Antibody Fv design against a C2H2-type domain-containing protein

A glutamate on one of the target's helices is the most distinctive residue of this site, carrying a negative charge into the middle of the interface. An aspartate and several hydrophobic side chains follow it along the helix, and strands and loops lie alongside. The target is a C2H2-type domain-containing protein, possibly just one domain of it, and the binder is an antibody Fv with a heavy chain (HC) and a light chain (LC). All structures and binding effects described here are computed, and none is measured in a laboratory.

Target sequence: MKKVFCNLFGHHFSISKKVTQHIKEYKCIHCGKQVTTDVNGNLSTLTSELKDINATLEDIYQRRHRAEQQVA

Starting design: VH: EVQLQQSGAELVKAGASVKLSCPASGLYFYVELMHWVKQRPEQGLEWIGRIILANGKTKFDPKFQGKATITADTSSNTAYLQLSSLTSEDTAVYYCAREVRYLDEYWGQGTTLTVSS VL: DIQMTQSSSSFSVSLGDRVTITCKATEDIDKALAWYQQKPGSAPRLLISGASNLDTGVPSRFSGSGSGKDYTLSITSLQTEDVATYYCQQYLKDVLTFGGGTKLEIK

Structure prediction before any mutation:
């Protein structure tokens, strides 16, 4: 695994999911570490609970944004 | 600063079941979870499980599967912890903790359950 | 499941002391670590999440640090209201677990 590389050179995160406009999930392209946007706008570990929360939040926001787009 | 008003103390016979309650906020725009935590007299904290109020999805510590059931009623904005086949090991204070992710966490005052033989 | 160990069950402390409480996980929890304060007869209060992020309204004399499996809670200039039991909690995986607690007692 590439964990040793990330310990030496830091992580290179790319977006793996856009949950909302401001909340995203990321995955390190080298070691696969997953992180998400926290309440302060920083990146924190993507825990199992946060995955469930983000999935629920994404569903809520997608339903709202579909309705707004249809009105436009 | 906000403390959840949990249901009152219970004295229940061994072998019976009990259902404890805790108010939920009903905030529709945020993902809300209710956690349940057990604390036996003079002991530490044990996480039992939690429910996501928007969709009813639960997770439990394996130690409590078969013992604990967590439900919620969206019409009354109330979450429940049901404990079955009570024994003296179930004598404890049971806390609920309401979590609104990306905002705040609020705890209840605790409900004391005493299981008598 | 991930087990959390707080090696000291109690400390005797004096007002004004710097106090350090430790917590060790059985596997790397990647800073998915919270600290709670509990006073007798009261519910736990969240102090720190993410190993080092103070919750709103928590005095700045509290701080958290650590990574991997090893974490600490520090209190600078201990006050009377800080006498309590302190629990760590990991929240990385589906099952959340608390440490056994560390009780602070005044000498």
């Amino acid at each position: 695994m590439k964990k040793v590389f990330c310990n030496l050179f830091g992580h290179h995160f790319s977006i793996s999911k856009k949950v909302t406009q401001h909340i995203k999930e990321y995955k390190c392209i080298h070691c696969g570490k997953q992180v998400t946007t926290d309440v302060n706008g920083n990146l924190s570990t993507l825990t199992s609970e946060l995955k469930d929360i983000n999935a629920t939040l994404e569903d809520i926001y997608q339903r709202r944004h579909r309705a707004e787009q249809q009105v436009a | 600063e906000v403390q959840l008003q949990q249901s009152g103390a219970e004295l229940v016979k061994a072998g019976a079941s009990v259902k404890l309650s805790c108010p939920a906020s009903g905030l529709y725009f945020y993902v809300e979870l209710m956690h349940w935590v057990k604390q036996r007299p003079e002991q530490g904290l044990e996480w039992i499980g939690r429910i996501i109020l928007a969709n009813g999805k639960t997770k439990f510590d394996p130690k409590f599967q078969g013992k604990a059931t967590i439900t919620a009623d969206t019409s009354s904005n109330t979450a429940y912890l049901q404990l079955s086949s009570l024994t003296s090991e179930d004598t404890a204070v049971y806390y609920c903790a309401r979590e609104v992710r990306y905002l705040d966490e609020y705890w209840g005052q605790g409900t004391t359950l005493t299981v008598s033989s | 499941d991930i087990q959390m160990t707080q090696s000291s069950s109690s400390f005797s402390v004096s007002l004004g002391d710097r106090v350090t409480i430790t917590c060790k996980a059985t596997e790397d929890i990647d800073k998915a670590l919270a600290w709670y304060q509990q006073k007798p007869g009261s519910a736990p209060r969240l102090l720190i999440s993410g190993a080092s992020n103070l919750d709103t309204g928590v005095p700045s004399r509290f701080s958290g640090s650590g990574s991997g499996k090893d974490y600490t809670l520090s209190i600078t200039s201990l006050q009377t209201e800080d006498v309590a039991t302190y629990y760590c909690q990991q929240y990385l995986k589906d099952v959340l677990t608390f440490g056994g607690g560390t009780k602070l007692e005044i000498k």

Numbering runs sequentially along each chain rather than by an antibody scheme. Binder residues are marked HC or LC, and unmarked residues belong to the target. Each candidate is built on and compared with the reference, the best design so far, which at first is the starting design.

Swapped into the reference, HC A54V and LC L96V are predicted to impair binding. HC Ala54, in CDR-H2, only grazes Thr56, and LC Leu96, in CDR-L3, has no steady target contact. The candidate cannot be placed on the target with confidence, so contacts do not explain the loss. Both edits are dropped.

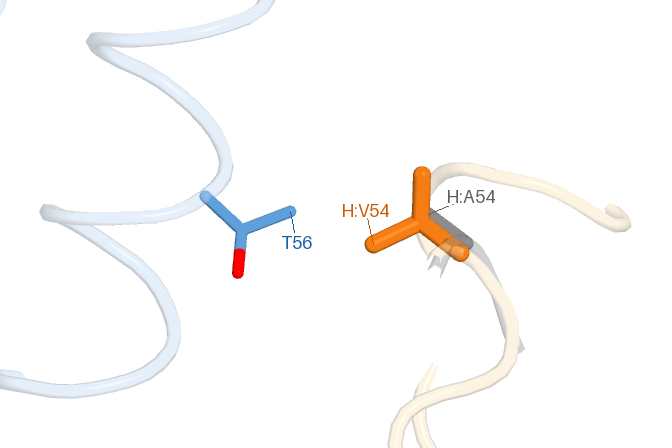
HC A54V near Thr56, overlaid on the earlier pose, with the old side chain gray, the new one orange and target residues blue. These views use one predicted model apiece and draw its polar contacts as dashes; the description keeps to bonds found in a majority of the models.

With LC D30W and LC Y91F, the predicted affinity falls. LC Asp30, in CDR-L1, forms a salt bridge with Lys33 and hydrogen bonds with Thr45, both on strands, while LC Tyr91 rests against Thr47. No reliable pose emerges, but tryptophan cannot supply the salt bridge, which is a plausible cost. The reference stands.

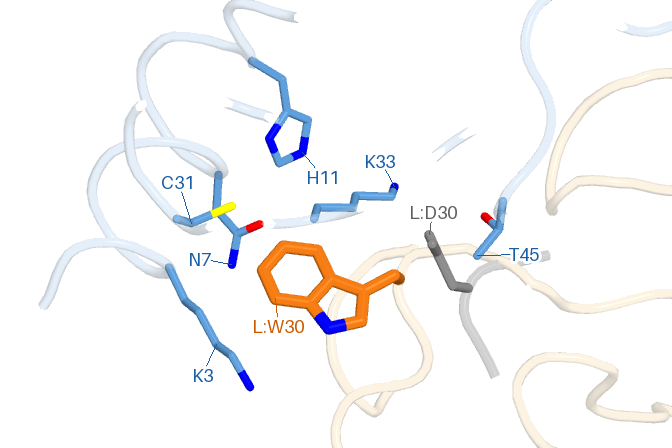
LC D30W with Lys3, Lys33, Thr45 and nearby target residues.

The pair HC K59L and LC L92Q weakens the computed affinity. HC Lys59, in CDR-H2, lies at the edge of contact with Asp52, and LC Leu92, in CDR-L3, makes a backbone-to-backbone hydrogen bond with Ser48. The candidate's placement is uncertain, though losing a positive charge near the acidic helix may matter. Neither edit is kept.

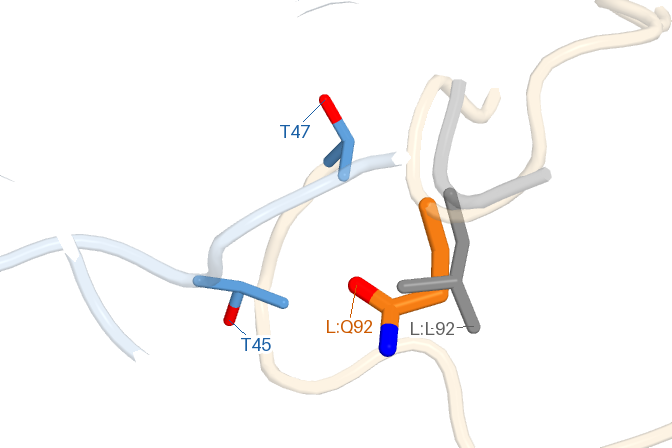
LC L92Q near Thr45 and Thr47, overlaid on the earlier pose.

With LC D30M and LC D94T, the modelled association seems to deteriorate. The edits remove the partner of Lys33 and shorten the reach of the CDR-L3 side chain that hydrogen bonds with Ser48. There is no dependable pose to inspect, but a second setback involving an uncharged replacement for LC Asp30 suggests that its charge is useful. The reference is unchanged.

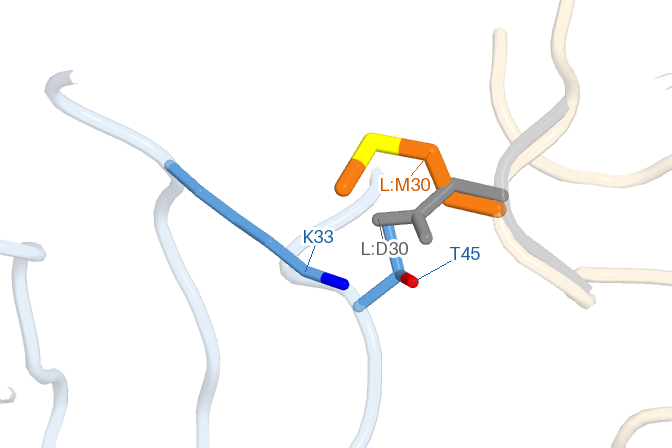
LC D30M beside Lys33 and Thr45, overlaid on the earlier pose.

Introduced together, HC L33M, HC A54V and LC L92G are expected to impair binding. HC Leu33, in CDR-H1, lies against Glu49 and Ile53, and methionine is longer and more flexible. Glycine could loosen the LC backbone that holds Ser48. With no trustworthy pose these remain guesses, and all three edits are discarded.

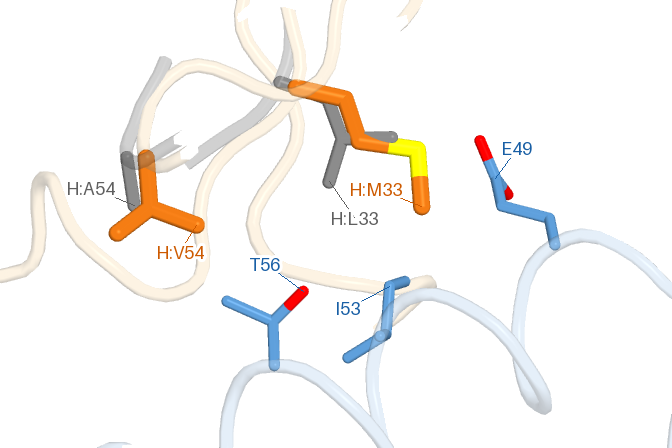
HC L33M and HC A54V with Glu49, Ile53 and Thr56, overlaid on the earlier pose.

With HC L103H, LC D28G and LC D94E, the predicted affinity drops. HC Leu103, in CDR-H3, just brushes Val39, LC Asp28 forms a salt bridge with Lys3, and LC Asp94 bonds to Ser48. The pose is again unresolved. Glycine necessarily gives up the salt bridge, but the other edits may share the blame, and none is retained.

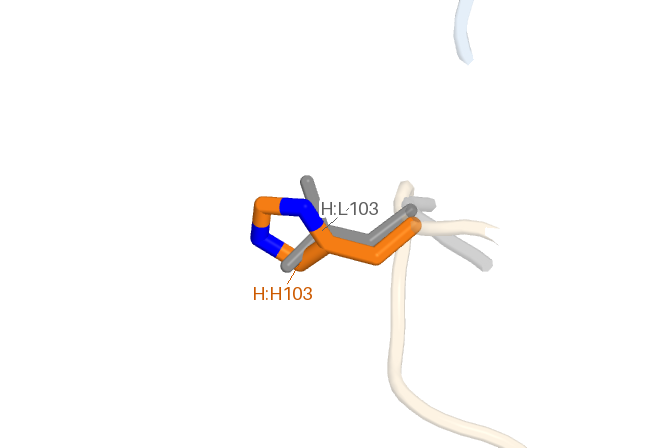
HC L103H overlaid on the earlier pose, with no target residue close enough to draw.

The combination of HC Y102W and LC A32V leaves the computed affinity about as it is. In CDR-H3, tryptophan keeps the tyrosine's packing against Asp38 and Val39 but not its hydrogen bond to Asn54. LC Val32 packs against Thr45, where the alanine only skims Thr47. Meanwhile LC Asp30 loses its backbone bond to Thr45, and HC Val31 loses Thr56. Gains and losses apparently cancel, so the reference stays.

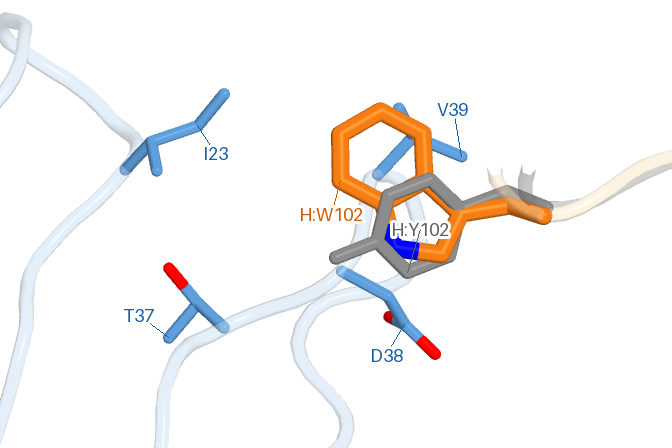
HC Y102W with Ile23, Thr37, Asp38 and Val39, the old binder overlaid on the new pose.

With HC L33V and HC E99S, the modelled association improves greatly. HC Val33 covers Glu49 and Ile53 as the leucine does. HC Glu99, in CDR-H3, holds a negative charge close to Glu49, whereas the small, neutral serine makes only light contact. HC Arg101 also gains hydrogen bonds to Asn54 and the backbone of Thr37. Relief of charge repulsion is the likeliest reason, although neither edit is tested alone. This candidate becomes the reference.

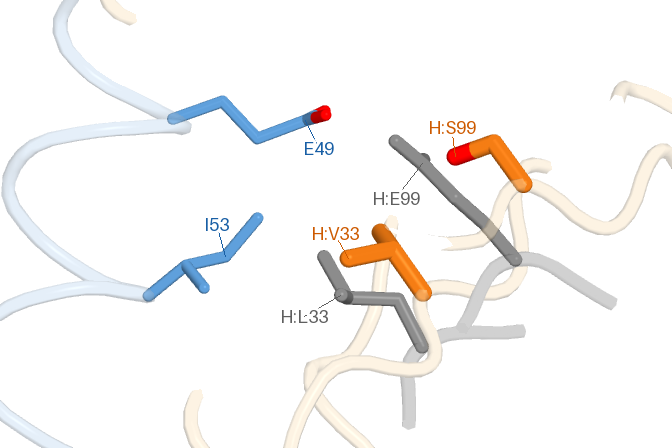
HC L33V and HC E99S with Glu49 and Ile53.

Placed in the new reference, HC Y102W and HC L103I are predicted to make little difference to binding. HC Tyr102 now bonds to the Thr37 backbone and lies against Thr37, Asp38, Val39 and Leu50, of which tryptophan keeps only Leu50. Isoleucine meets Val39 just as leucine does. The tyrosine's particular contacts seem dispensable when another aromatic ring takes its place. The edits are not adopted.

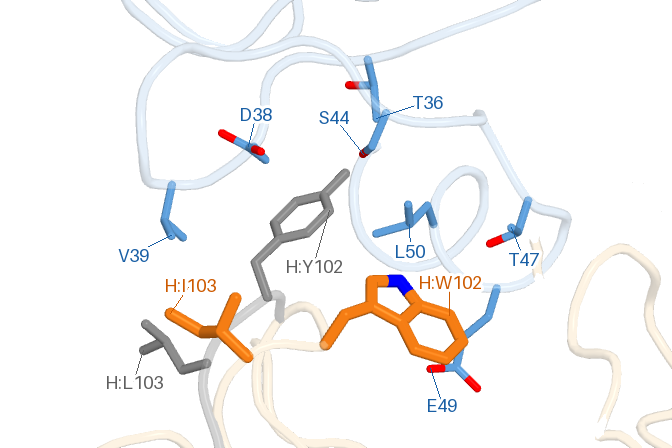
HC Y102W and HC L103I with Asp38, Val39, Leu50 and surrounding target residues.

With HC Y30T and HC L103G, the predicted affinity rises. HC Tyr30, in CDR-H1, packs against Ile60 and HC Leu103 against Val39, and neither smaller replacement keeps a steady contact. The contacts therefore do not account for the gain, though less bulk may let the loops settle more easily. Both edits carry forward into the reference.

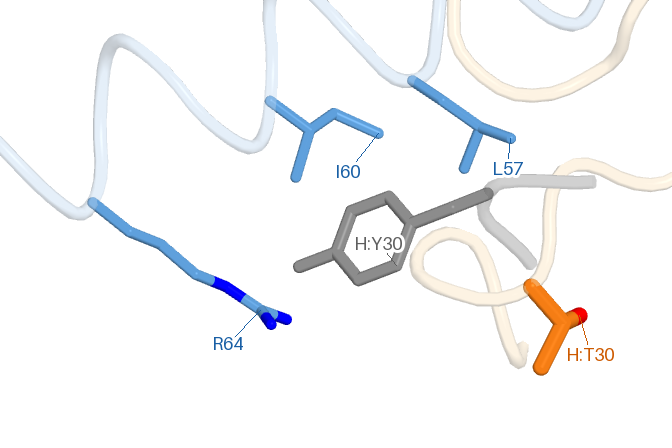
HC Y30T with Leu57, Ile60 and Arg64.

The set HC V31L, HC H35Y and HC N55S sharply weakens the computed affinity. HC Val31 spans Ile53, Thr56 and Leu57, and leucine misses Thr56. The hydrogen bond from HC His35 to Glu49 disappears with tyrosine, and serine is seemingly too short to keep the bond from HC Asn55 to Thr56. HC Tyr102 picks up Leu50, but losing two polar anchors on the helix probably outweighs that. The set is rejected.

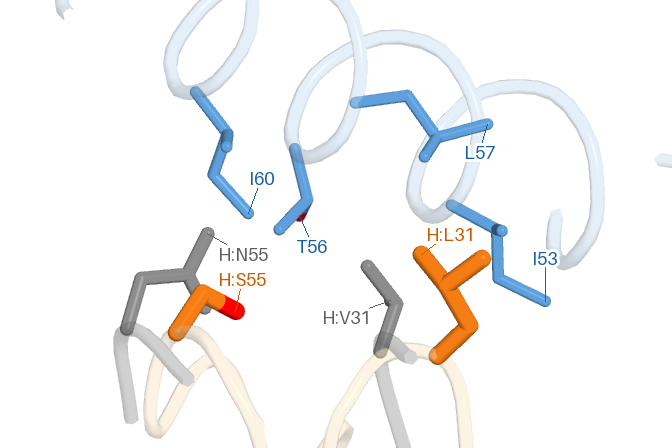
HC V31L and HC N55S with Ile53, Thr56, Leu57 and Ile60.

With HC K57L, HC V100N and HC E105H, the modelled association seems to improve. HC Leu57, in CDR-H2, keeps the lysine's packing against Asp52, and the salt bridge passes to HC Lys59. HC Arg50 adds a hydrogen bond to Ser48 and packing against Glu49, and LC Asp94 no longer sits near the like charge of Asp52, though HC Arg101 lets go of Thr36 and Leu50. In CDR-H3, HC Asn100 grazes Ile53 and HC position 105 stays out of contact. Better charge pairing around Asp52 may explain the gain, and all three edits join the reference.

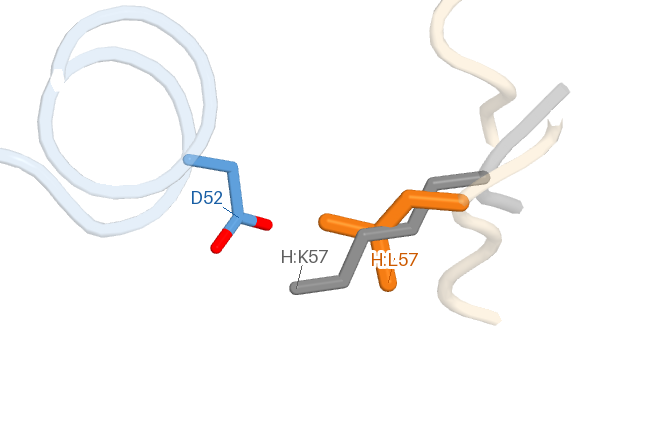
HC K57L beside Asp52.

Swapped in together, HC N55Y, HC R101H and LC L92M are predicted to impair binding severely. HC Arg101 packs against Ile23 and Ile53 and bonds to Asn54 and the Thr37 backbone, while the shorter histidine only packs against Ile53 and Leu57. HC Tyr55 trades the bond to Thr56 for packing there and contact with Asp59, including a hydrogen bond. LC Met92 keeps the Ser48 bond and adds Thr45. HC Arg50 loses Ser48 and Glu49, and HC Leu57 loses Asp52. The new contacts apparently cannot replace the two arginines' networks, and the reference stands.

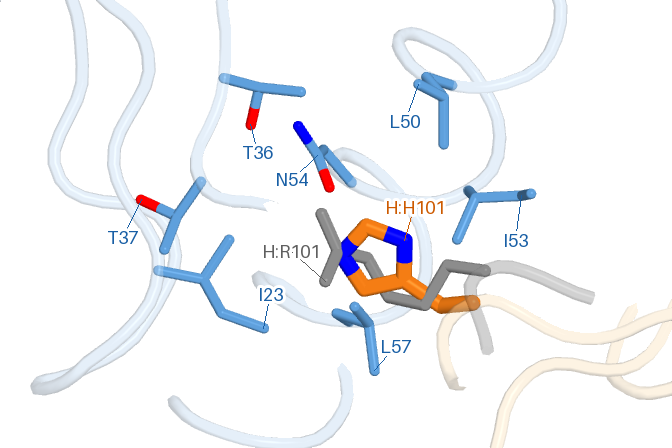
HC R101H with Ile23, Thr37, Ile53, Asn54 and neighbouring target residues.

With HC L57G and LC L92N, the expected affinity falls. Glycine gives up the packing against Asp52, while LC Asn92 preserves the backbone bond to Ser48. HC Arg50 again loses Ser48 and Glu49, and LC Asp94 is back near Asp52. This suggests that a side chain at HC position 57 helps organize the area, although the LC edit may contribute. Both are dropped.

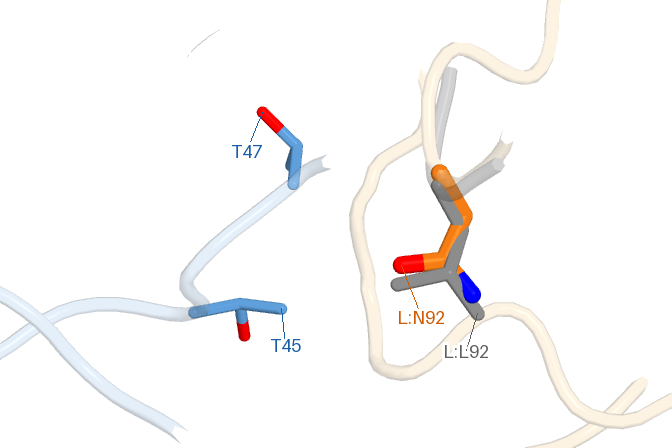
LC L92N near Thr45 and Thr47.

The trio HC T30I, HC Y102D and LC A32Q greatly weakens the computed affinity. HC Tyr102 only brushes Val39 in this reference, and neither the aspartate nor HC Ile30 has a steady contact. The pose shifts, bringing LC Gln32 against Val4 and breaking both the LC Asp28 salt bridge to Lys3 and the LC Asp30 backbone bond to Thr45. The candidate is set aside.

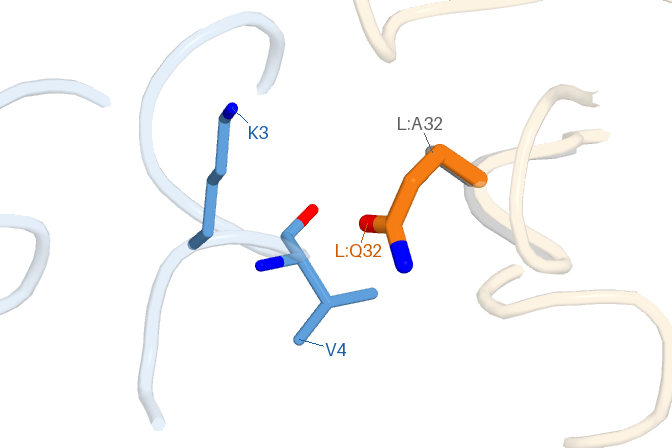
LC A32Q with Lys3 and Val4, the old binder overlaid on the new pose.

With only HC T30I and LC A32Q, the modelled association seems to hold. HC Ile30 lightly touches Leu57 and Ile60. LC Gln32 bonds to Thr45 and packs against Thr45 and Thr47, while LC Asp30 loses its packing and backbone bond at Thr45. The reference stays, but the comparison points to HC Y102D as the cause of the previous loss. Since tryptophan is tolerated there, the problem is probably the missing ring or an added negative charge near Asp38 and Glu49.

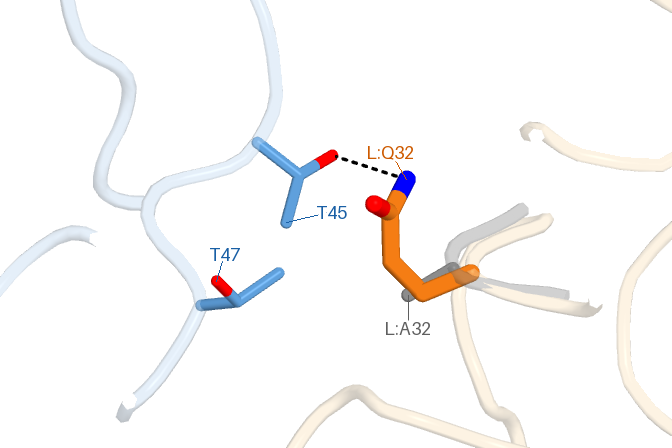
LC A32Q with Thr45 and Thr47.

Added to the reference, HC A54K and LC D28T are predicted to impair binding heavily. Lysine puts a long, charged side chain where alanine just reaches Thr56, and threonine cannot form the salt bridge with Lys3. No credible pose is obtained, so the cause is unresolved, although every candidate that enlarges HC Ala54 or neutralizes LC Asp28 fares worse. Neither edit is kept.

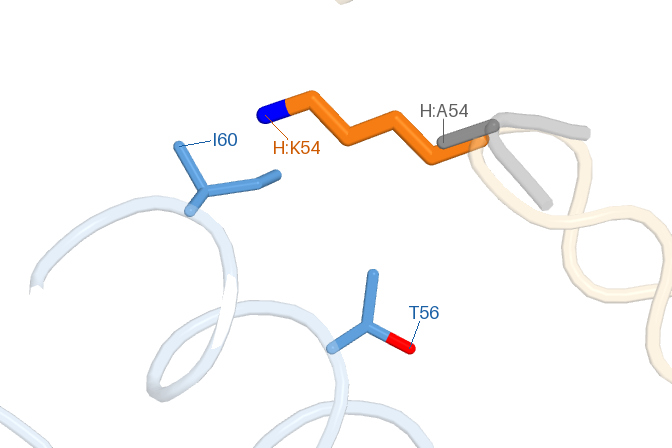
HC A54K near Thr56 and Ile60, overlaid on the earlier pose.

The best design overall carries HC Y30T, L33V, K57L, E99S, V100N, L103G and E105H, with the LC unchanged. It is predicted to bind far better than the starting design, and its modelled interface is moderately confident.

Final design: VH: EVQLQQSGAELVKAGASVKLSCPASGLYFTVEVMHWVKQRPEQGLEWIGRIILANGLTKFDPKFQGKATITADTSSNTAYLQLSSLTSEDTAVYYCARSNRYGDHYWGQGTTLTVSS VL: DIQMTQSSSSFSVSLGDRVTITCKATEDIDKALAWYQQKPGSAPRLLISGASNLDTGVPSRFSGSGSGKDYTLSITSLQTEDVATYYCQQYLKDVLTFGGGTKLEIK

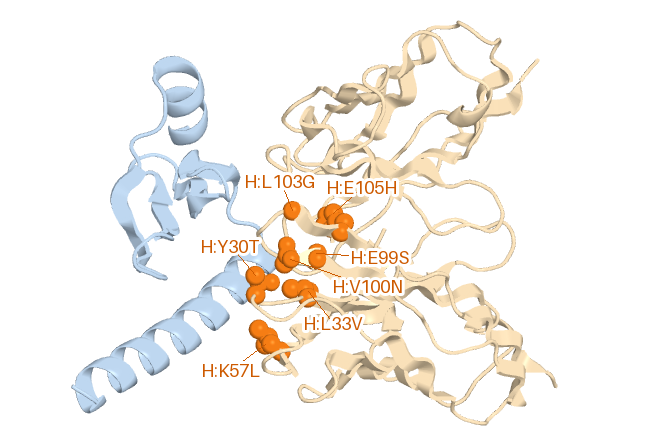
The final complex, with the target pale blue, the binder pale orange and side chains that differ from the start shown as orange spheres.

The predictions favor a binder that complements the acidic face of the helix. Glu49 is best served by neutral hydrogen-bond partners, HC His35 and HC Ser99, and Asp52 by the positive charges of HC Arg50 and HC Lys59, with HC Ile52 and HC Leu57 packing against it. Compact valines at HC positions 31 and 33 cover the patch around Ile53 and Leu57, HC Asn55 bonds to Thr56, and the long HC Arg101 links Asn54 with Thr37. On the LC side, the favored arrangement keeps LC Asp28 and LC Asp30 opposite Lys3 and Lys33, LC Tyr91 against Thr47, and hydrogen bonds to Ser48 from LC Asp94 and the LC Leu92 backbone.

The predictions argue against acidic side chains at HC positions 99 and 102, with an aromatic ring preferred at the latter. More tentatively, because these edits come in groups, they disfavor enlarging HC Ala54, stripping the side chain from HC position 57, removing the LC salt bridges, or trading hydrogen bonds to the helix for extra packing.